# Mutating a nanobody against an mRNA interferase

The target, an mRNA interferase from Holophagaceae (possibly one domain of it): MTSDFQKCSRGEIWLLDWNPRRGSEQGGFRPGLIIQSDLGNHAEGARTTVVVPLTTQGRAYAFYVPIPKGKENGLPADSWANATQIFTVDKSRLTKRLGKATPVQMKALAEALSAVLDF

The starting nanobody, numbered sequentially like the target: QVQLVESGGGLVQPGGRLRLSCAASGFTGDWDLMQWYRQSPGTERELVAAIRSQNGSTDYGDSVKGRFTISRDNAKTTVYLEMNSLKPEDTATYYCSAVYDYKRYWGRGTQVTVSS

Backbone model:
Amino acid sequence: MTSDFQKCSRGEIWLLDWNPRRGSEQGGFRPGLIIQSDLGNHAEGARTTVVVPLTTQGRAYAFYVPIPKGKENGLPADSWANATQIFTVDKSRLTKRLGKATPVQMKALAEALSAVLDF
Amino acid sequence: QVQLVESGGGLVQPGGRLRLSCAASGFTGDWDLMQWYRQSPGTERELVAAIRSQNGSTDYGDSVKGRFTISRDNAKTTVYLEMNSLKPEDTATYYCSAVYDYKRYWGRGTQVTVSS
């Protein structure tokens, strides 16, 4: 017997399928960075998590947190977490774990999110 | 080149069982995710089940939870869907789908008909 829902943790970078219900061969397979707390991620029966998409086109924009390509994050290219784009996703959209952001990057992202949301 | 070939469909009575197979070839590494979808005429494709290569974790559609089980062989060349307690509502074409290297691939489908 296998788990009902994919296990995932805050700070992980996953390849996400942004169009899973339609099943289109065209689709946004792009990395996303999990920002939901592990209290939420690991809750019994939790179907969803919260992610910020990673983009390669973020250099000049406010609230973009750099996540350069590195061994531990599995990114195909230097990327940015766009703190203005916060998505709740069904865990079935998580296809493959690529790696993790560093604690420094997660702190920078938390600060960017707080500024965007005026906390 | 990636190819997915489904088999095991057929006609079965309500309450019956079937096992679908998806033979996967042409990957230069492991696929990332294998899924079963189904579709009846006039409807959108519906996710039935999924299994991940990395850790074997699964997801199921609400309508099939507890009745269907997705699994894979040790070599990850075949993915199965065990279907129990079949209902007329399960009548559909069942498609295998793979996610590999940022792309989705589809099989041709196999027909399952549940009818007395």
């Amino acid at each position: 017997m296998t788990s009902d829902f994919q296990k995932c943790s805050r700070g992980e970078i996953w390849l996400l399928d942004w169009n899973p219900r339609r099943g289109s061969e065209q689709g946004g397979f792009r990395p996303g960075l999990i920002i939901q707390s592990d209290l939420g991620n690991h809750a019994e029966g939790a179907r969803t998590t919260v992610v910020v998409p990673l983009t390669t086109q973020g250099r000049a924009y406010a609230f973009y947190v750099p996540i350069p390509k590195g061994k531990e994050n599995g990114l195909p290219a230097d990327s940015w977490a766009n703190a203005t784009q916060i998505f709740t996703v069904d865990k079935s959209r998580l296809t493959k774990r690529l790696g993790k952001a560093t604690p420094v990057q997660m702190k920078a992202l938390a600060e960017a999110l707080s500024a965007v949301l005026d906390f | 080149q990636v190819q997915l070939v489904e088999s095991g469909g057929g006609l079965v009575q309500p309450g019956g069982r079937l096992r679908l197979s998806c033979a996967a070839s042409g990957f230069t590494g492991d696929w990332d995710l294998m899924q079963w979808y189904r579709q009846s005429p006039g409807t959108e494709r519906e996710l039935v089940a999924a299994i991940r290569s990395q850790n074997g974790s699964t997801d199921y559609g609400d309508s099939v939870k507890g009745r269907f089980t997705i699994s894979r062989d040790n070599a990850k060349t075949t993915v199965y869907l065990e279907m129990n307690s079949l209902k007329p509502e399960d009548t559909a074409t069942y498609y295998c789908s793979a996610v590999y290297d940022y792309k989705r691939y589809w099989g041709r489908g196999t027909q399952v008909t549940v009818s007395s």

Every structure and every effect on binding described here comes from computation rather than experiment.

## Trial 1: G29D+S57R+T58I+Y102D

In the binder, Ser57 hydrogen-bonds to target Gln6, and Tyr102 lies against target Leu15 and Phe29. Thr58 grazes the target, while Gly29 makes no lasting contact. This variant is predicted to be far less able to bind than the baseline, here the starting design. No reliable complex emerges. Placing aspartate against hydrophobic residues may be costly, but four simultaneous mutations obscure the cause.

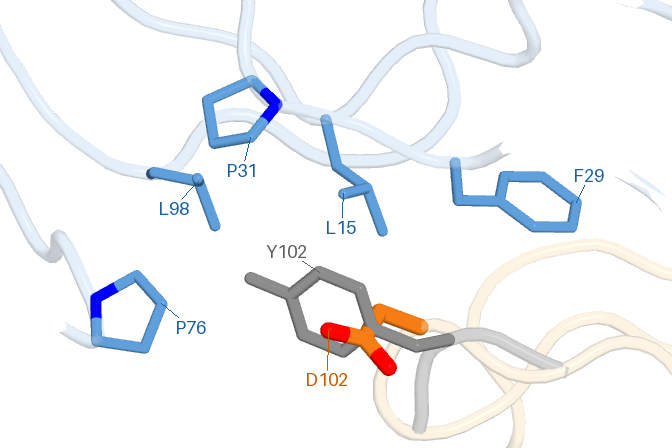
Y102D near target Leu15 and Phe29, with the old side chain gray, the new one orange and target residues blue. In every panel, a dashed line is a polar contact in that particular model; the text goes by what most predictions agree on, which may be fewer bonds.

## Trial 2: R52I

Arg52, in the binder's CDR2, rests against target Gln6 and hydrogen-bonds to the backbone of target Lys91 and Leu94. Once R52I is made, the predicted interaction is severely undermined, with no dependable binding mode. Isoleucine is short and its side chain donates no hydrogen bonds, so this position probably needs both reach and a donor.

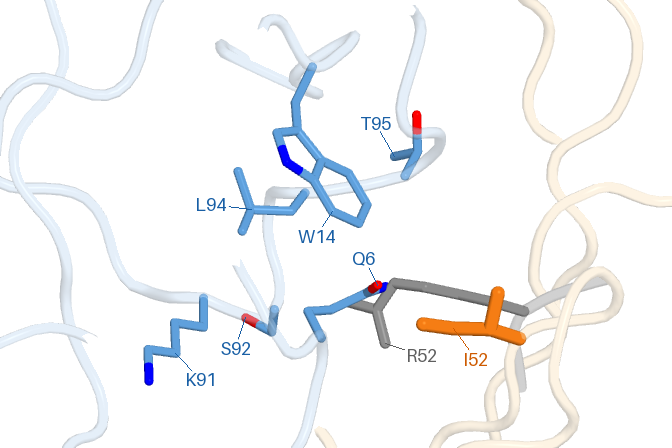
R52I near target Gln6, Lys91 and Leu94.

## Trial 3: L33Y+R52Y+D59S+Y102E

Besides Arg52 and Tyr102, this trial replaces binder Leu33 and Asp59, which touch target Thr95 and Ser92 respectively. Of the baseline and the variant, the better predicted binder is by far the baseline. The variant's placement is uncertain. Losing Arg52 could suffice, although the other mutations may contribute.

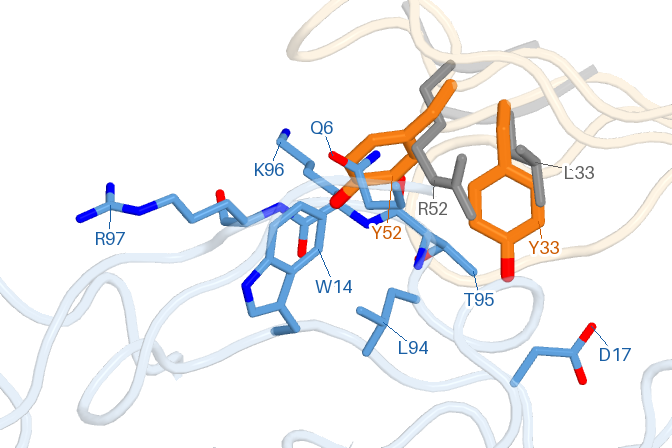
R52Y and L33Y, overlaid on the baseline pose, near target Trp14, Leu94 and Thr95.

## Trial 4: Q54I+T58I+Y100D+Y102D

Binder Gln54 contacts target Lys96 and Arg97, hydrogen-bonding to the latter's backbone, whereas Tyr100 has no steady partner. Both are mutated along with Thr58 and Tyr102. The modelled grip is greatly loosened, and no trustworthy pose remains. Removing a hydrogen-bonding amide and an aromatic contact together is a plausible cause.

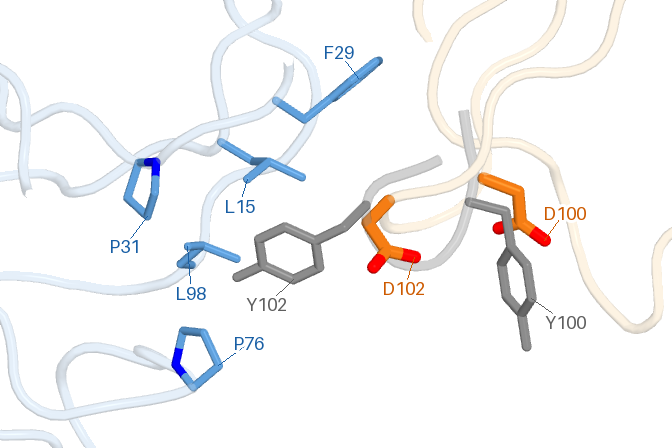
Y102D and Y100D, with target Leu15, Phe29 and Pro31.

## Trial 5: R52K+T58S+V99A+K103A

Arg52 and Thr58 change together with two CDR3 residues: Val99, which lies against target Phe29, and Lys103, which only brushes it. This variant is predicted to be better able to bind, and it becomes the baseline.

The pose shifts. Binder Lys52 hydrogen-bonds to the backbone of target Phe5, and both it and Leu33 lie against that residue. Ala99 touches target Phe29 and Thr95, and Ala103 meets target Glu25. Binder Asn55 and Ser57 lose their hydrogen bonds to target Gln6, and Asp32 its salt bridge to target Lys96. Covering the hydrophobic Phe5 may outweigh these losses, though no single mutation can be credited.

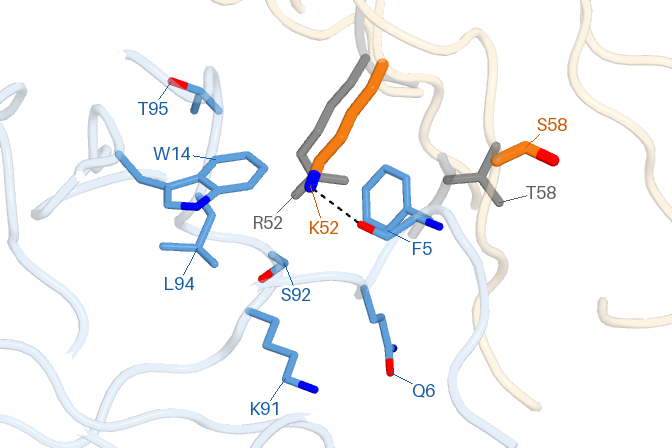
R52K and T58S near target Phe5, Gln6 and Leu94.

## Trial 6: K52Y+Q54I+S57R+Y102F

Binder Lys52 and Ser57 now both hydrogen-bond to the backbone of target Phe5, while Gln54 and Tyr102 still meet target Arg97 and Phe29 respectively. Once all four are replaced, the computed interaction is badly weakened and the pose becomes unreliable. Three backbone hydrogen bonds are at risk together, so the result says little about the conservative Y102F.

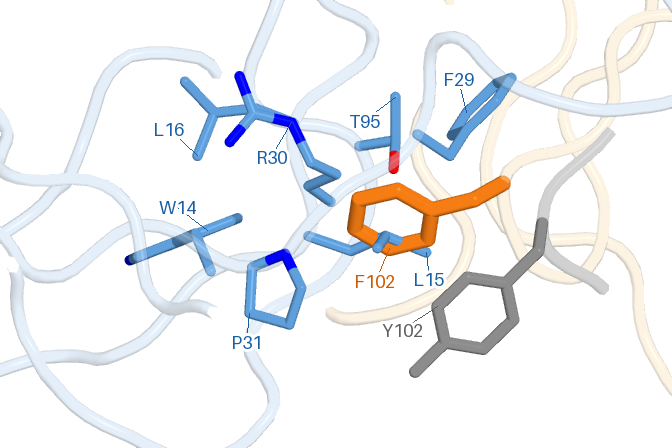
Y102F, overlaid on the baseline pose, near target Leu15, Phe29 and Pro31.

## Trial 7: L33I+K52Y+S58I+A103T

Binder Leu33, Lys52 and, marginally, Ser58 touch target Phe5, and Ala103 touches target Glu25. Between this variant and the baseline, the prediction strongly favors the baseline. The variant has no credible pose. K52Y is a reasonable suspect, since a rigid ring may not reach the target backbone as a flexible lysine does.

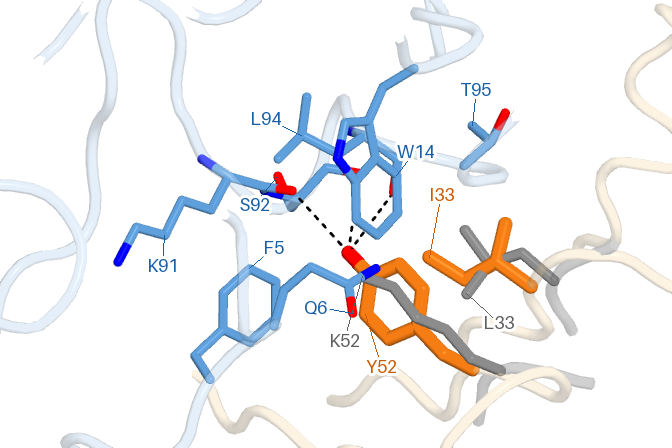
K52Y and L33I near target Phe5, Trp14 and Thr95.

## Trial 8: L33I

The binder is altered only at Leu33, which sits against target Phe5 and Thr95. Its predicted grip stays about the same, and the baseline is kept. Isoleucine makes the same contacts, suggesting that either aliphatic shape fits and that the previous trial's loss arose elsewhere.

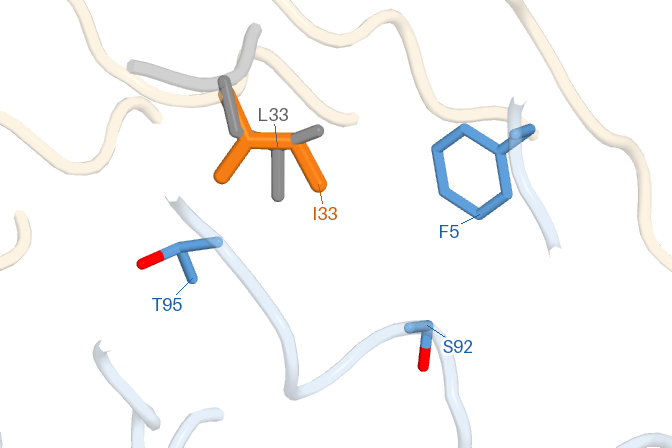
L33I near target Phe5 and Thr95.

## Trial 9: Q54F+S58A+D59Q+R104H

Binder Asp59 and Arg104 form salt bridges with target Arg47 and Asp17 respectively. They are mutated alongside Gln54 and Ser58. The variant is expected to be much less able to bind, and it cannot be placed with confidence. Neutral glutamine and mostly uncharged histidine would probably forfeit both salt bridges, while phenylalanine cannot supply Gln54's hydrogen bond.

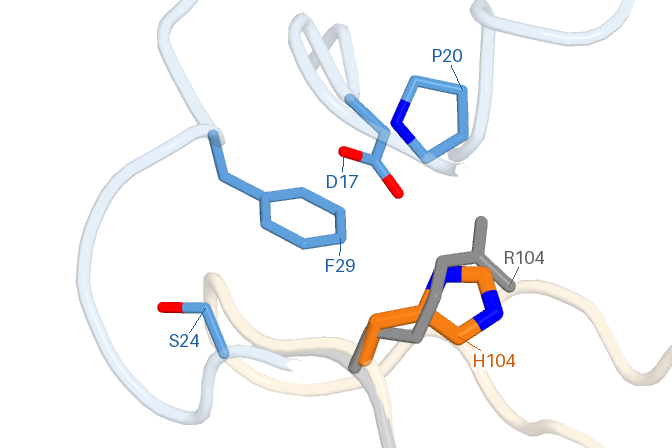
R104H, overlaid on the baseline pose, near target Asp17, Pro20 and Phe29.

## Trial 10: D59F

Besides pairing with target Arg47, binder Asp59 hydrogen-bonds to target Gln6 and touches target Phe5. Once D59F is made, the predicted interaction is weakened. Phe59 keeps only the Phe5 contact, and binder Asp62 takes over the salt bridge. An aromatic ring apparently cannot compensate for the carboxylate's polar interactions.

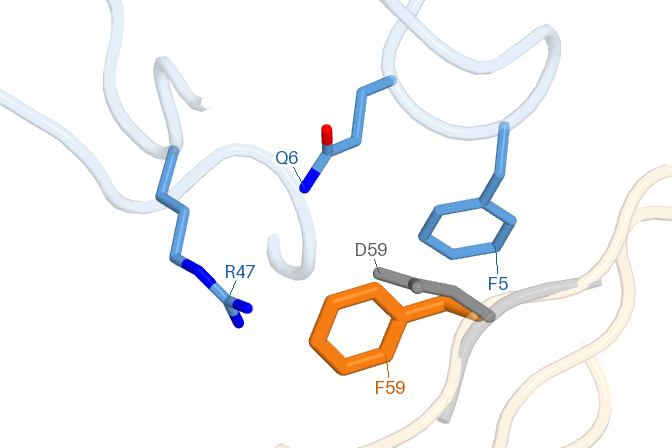
D59F near target Phe5, Gln6 and Arg47.

## Trial 11: A50G+Q54R+S57T+Y102D

Binder Ala50 and Ser57 lie against target Phe5, Gln54 against target Lys96, and Tyr102 against target Leu15 and Phe29. Of the two designs, the baseline is by far the better predicted binder. The variant's pose is unresolved. Arginine beside target Lys96 and Arg97 could be repelled, and Y102D again puts charge on a hydrophobic patch, but neither is tested alone.

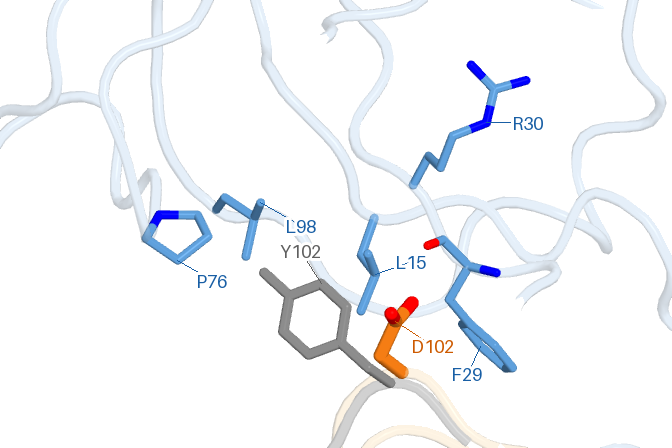
Y102D, overlaid on the baseline pose, near target Leu15, Phe29 and Pro76.

## Trial 12: S58T

Binder Ser58, which just skims target Phe5, reverts to threonine. The computed grip is essentially unchanged, so the baseline stays. Thr58 only grazes target Ser3 and Phe5, and its extra methyl group seems too peripheral to matter.

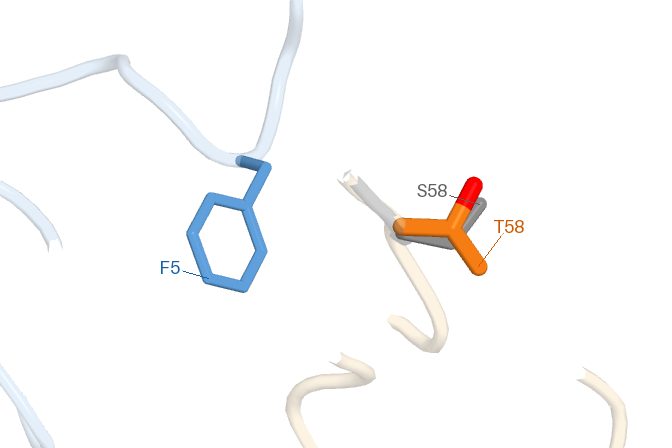
S58T near target Phe5.

## Trial 13: W31F

Trp31, in the binder's CDR1, has no persistent target contact. The W31F variant is predicted to be about as able to bind as the baseline, which is retained. Phe31 also makes no steady contact. The salt bridge to target Arg47 passes from binder Asp59 to Asp62, with no evident net effect.

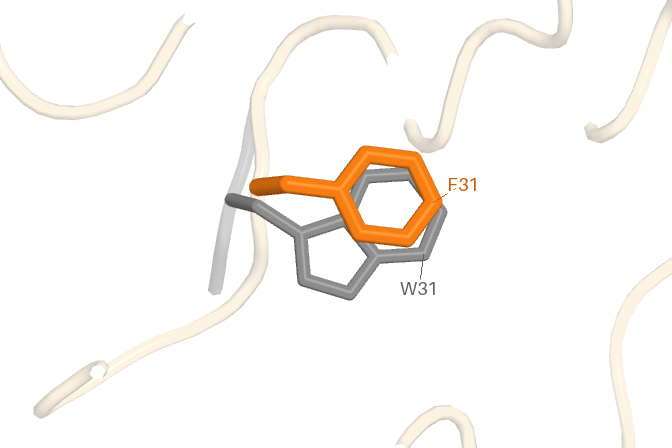
W31F, with no target residue near enough to draw.

## Trial 14: S57G

Binder Ser57 lies against target Asp4 and Phe5 and hydrogen-bonds to the latter's backbone. Once S57G is made, the predicted interaction is greatly strengthened, and the variant becomes the baseline.

Gly57 itself hardly touches the target, but its neighbors gain. Lys52 adds a hydrogen bond to the backbone of target Lys91, Asn55 adds one to the backbone of target Asp4, and Gln54 settles against target Arg97. A salt bridge from binder Glu44 to target Arg21 is lost. Glycine's small size or backbone freedom probably lets CDR2 seat more closely.

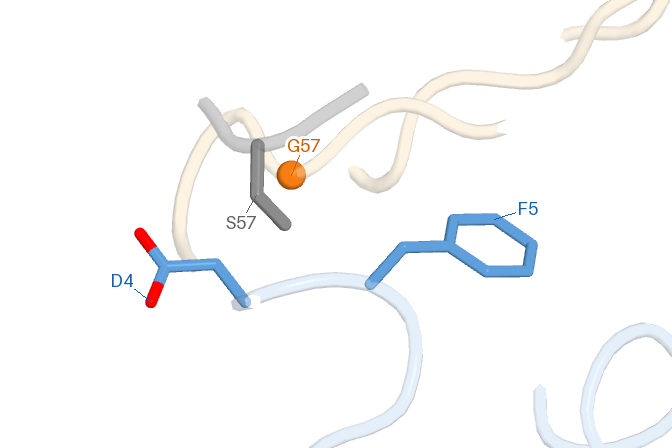
S57G near target Asp4 and Phe5.

## Trial 15: K52R+G57S+S58I+A99V

Binder Lys52 bonds to the backbone of target Phe5, Lys91 and Leu94. Gly57 and Ser58 skim target Phe5, and Ala99 touches target Phe29 and Thr95. With all four mutated, the variant falls far below the baseline in predicted binding.

The pose shifts back toward the starting arrangement. Arg52 and Ser57 hydrogen-bond to target Gln6, while Leu33, Ala50 and residue 52 leave target Phe5. Val99 loses target Thr95. Added bulk at positions 57, 58 or 99 may obstruct the Phe5-centered fit.

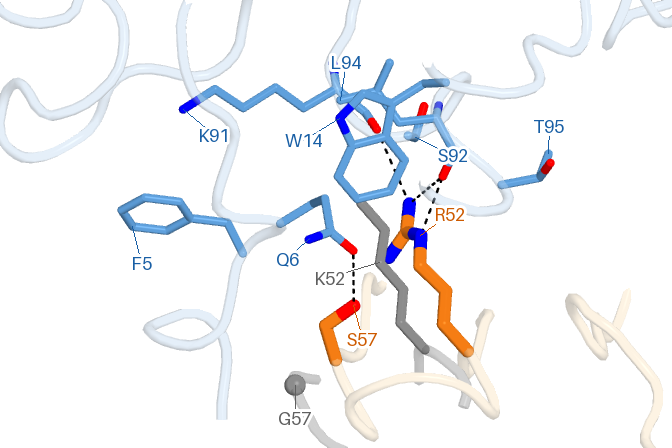
K52R and G57S near target Phe5, Gln6 and Lys91.

## Trial 16: K52R+S58T+Y102W+A103K

Three starting residues return, replacing binder Lys52, with its three backbone hydrogen bonds, and the peripheral Ser58 and Ala103. Tyr102, against target Leu15 and Phe29, becomes tryptophan. The modelled grip is tightened, and this variant becomes the baseline.

Arg52 keeps all three hydrogen bonds and lies against target Phe5, Trp14 and Leu94, so arginine can suit this pose when Gly57 and Ala99 are present. Trp102 extends its contacts to target Pro31 and Pro76, while Thr58 and Lys103 remain marginal. Broader packing at 52 and 102 probably explains the gain, but their shares cannot be separated.

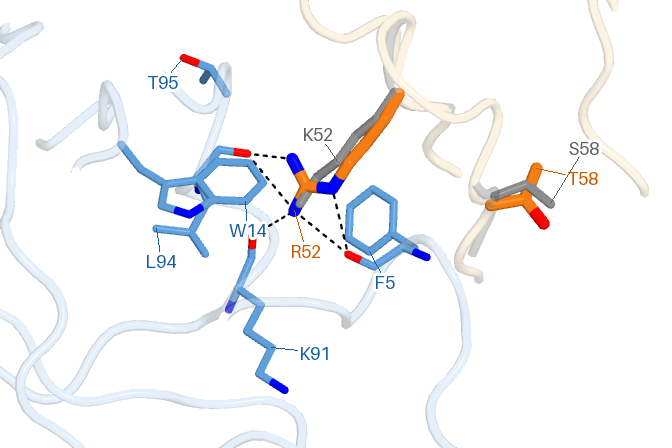
K52R and S58T near target Phe5, Trp14, Lys91 and Leu94.

## Trial 17: A50L+T58P+D59G+R104S

Binder Ala50, Asp59 and, faintly, Thr58 touch target Phe5, while Asp59 and Arg104 pair with target Arg47 and Asp17. This variant is predicted to be far less able to bind than the baseline.

Both salt bridges disappear and the pose shifts. Leu50 meets target Ser92, Leu33 and Arg52 leave target Phe5, and Ser104 keeps only target Phe29. Lost charge pairing and crowding at position 50 may both contribute.

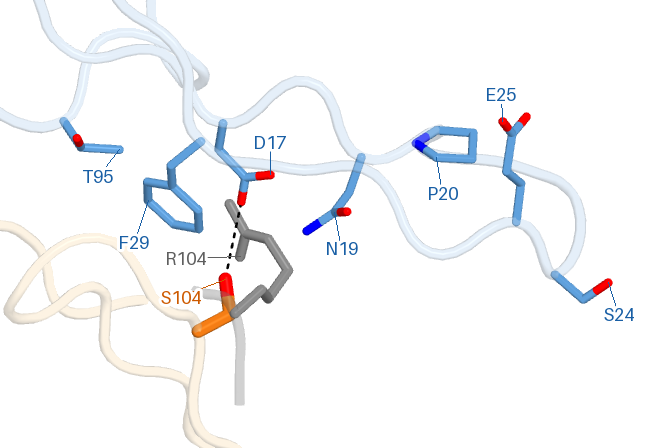
R104S near target Asp17, Pro20, Glu25 and Phe29.

## What this target wants from a binder

The best design comes from trial 16 and carries S57G+V99A+Y102W relative to the start. It is predicted to bind far better, with a confidently modelled interface.

Its sequence: QVQLVESGGGLVQPGGRLRLSCAASGFTGDWDLMQWYRQSPGTERELVAAIRSQNGGTDYGDSVKGRFTISRDNAKTTVYLEMNSLKPEDTATYYCSAAYDWKRYWGRGTQVTVSS

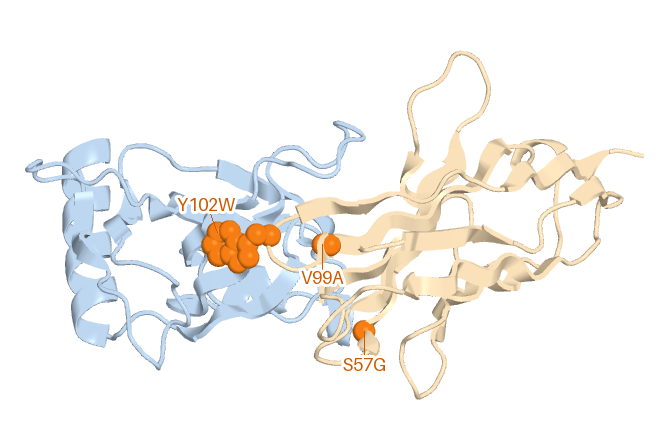
The final complex, with the target pale blue, the binder pale orange and side chains that differ from the start as orange spheres.

The predictions favor a binder that surrounds target Phe5 with residues 33, 50, 52 and 59. Position 33 accepts leucine or isoleucine, and position 52 suits a long hydrogen-bond donor, arginine or lysine, that reaches the target backbone. Glycine at 57 gives the clearest single gain. Alanine at 50 and 99 accompanies this pose, though neither is tested alone.

The favored designs also place a large aromatic residue at 102 against target Leu15 and Phe29. They retain Gln54 for the backbone of target Arg97, Asp59 for target Gln6 and Arg47, and Arg104 for target Asp17. Conservative changes at 31 and 58 matter little.

The predictions argue directly against isoleucine at 52, phenylalanine at 59 and keeping serine at 57. On the weaker evidence of combined mutations, they also disfavor tyrosine at 52, acidic residues at 102, bulk at 50 or 57, and replacing Gln54 or Arg104.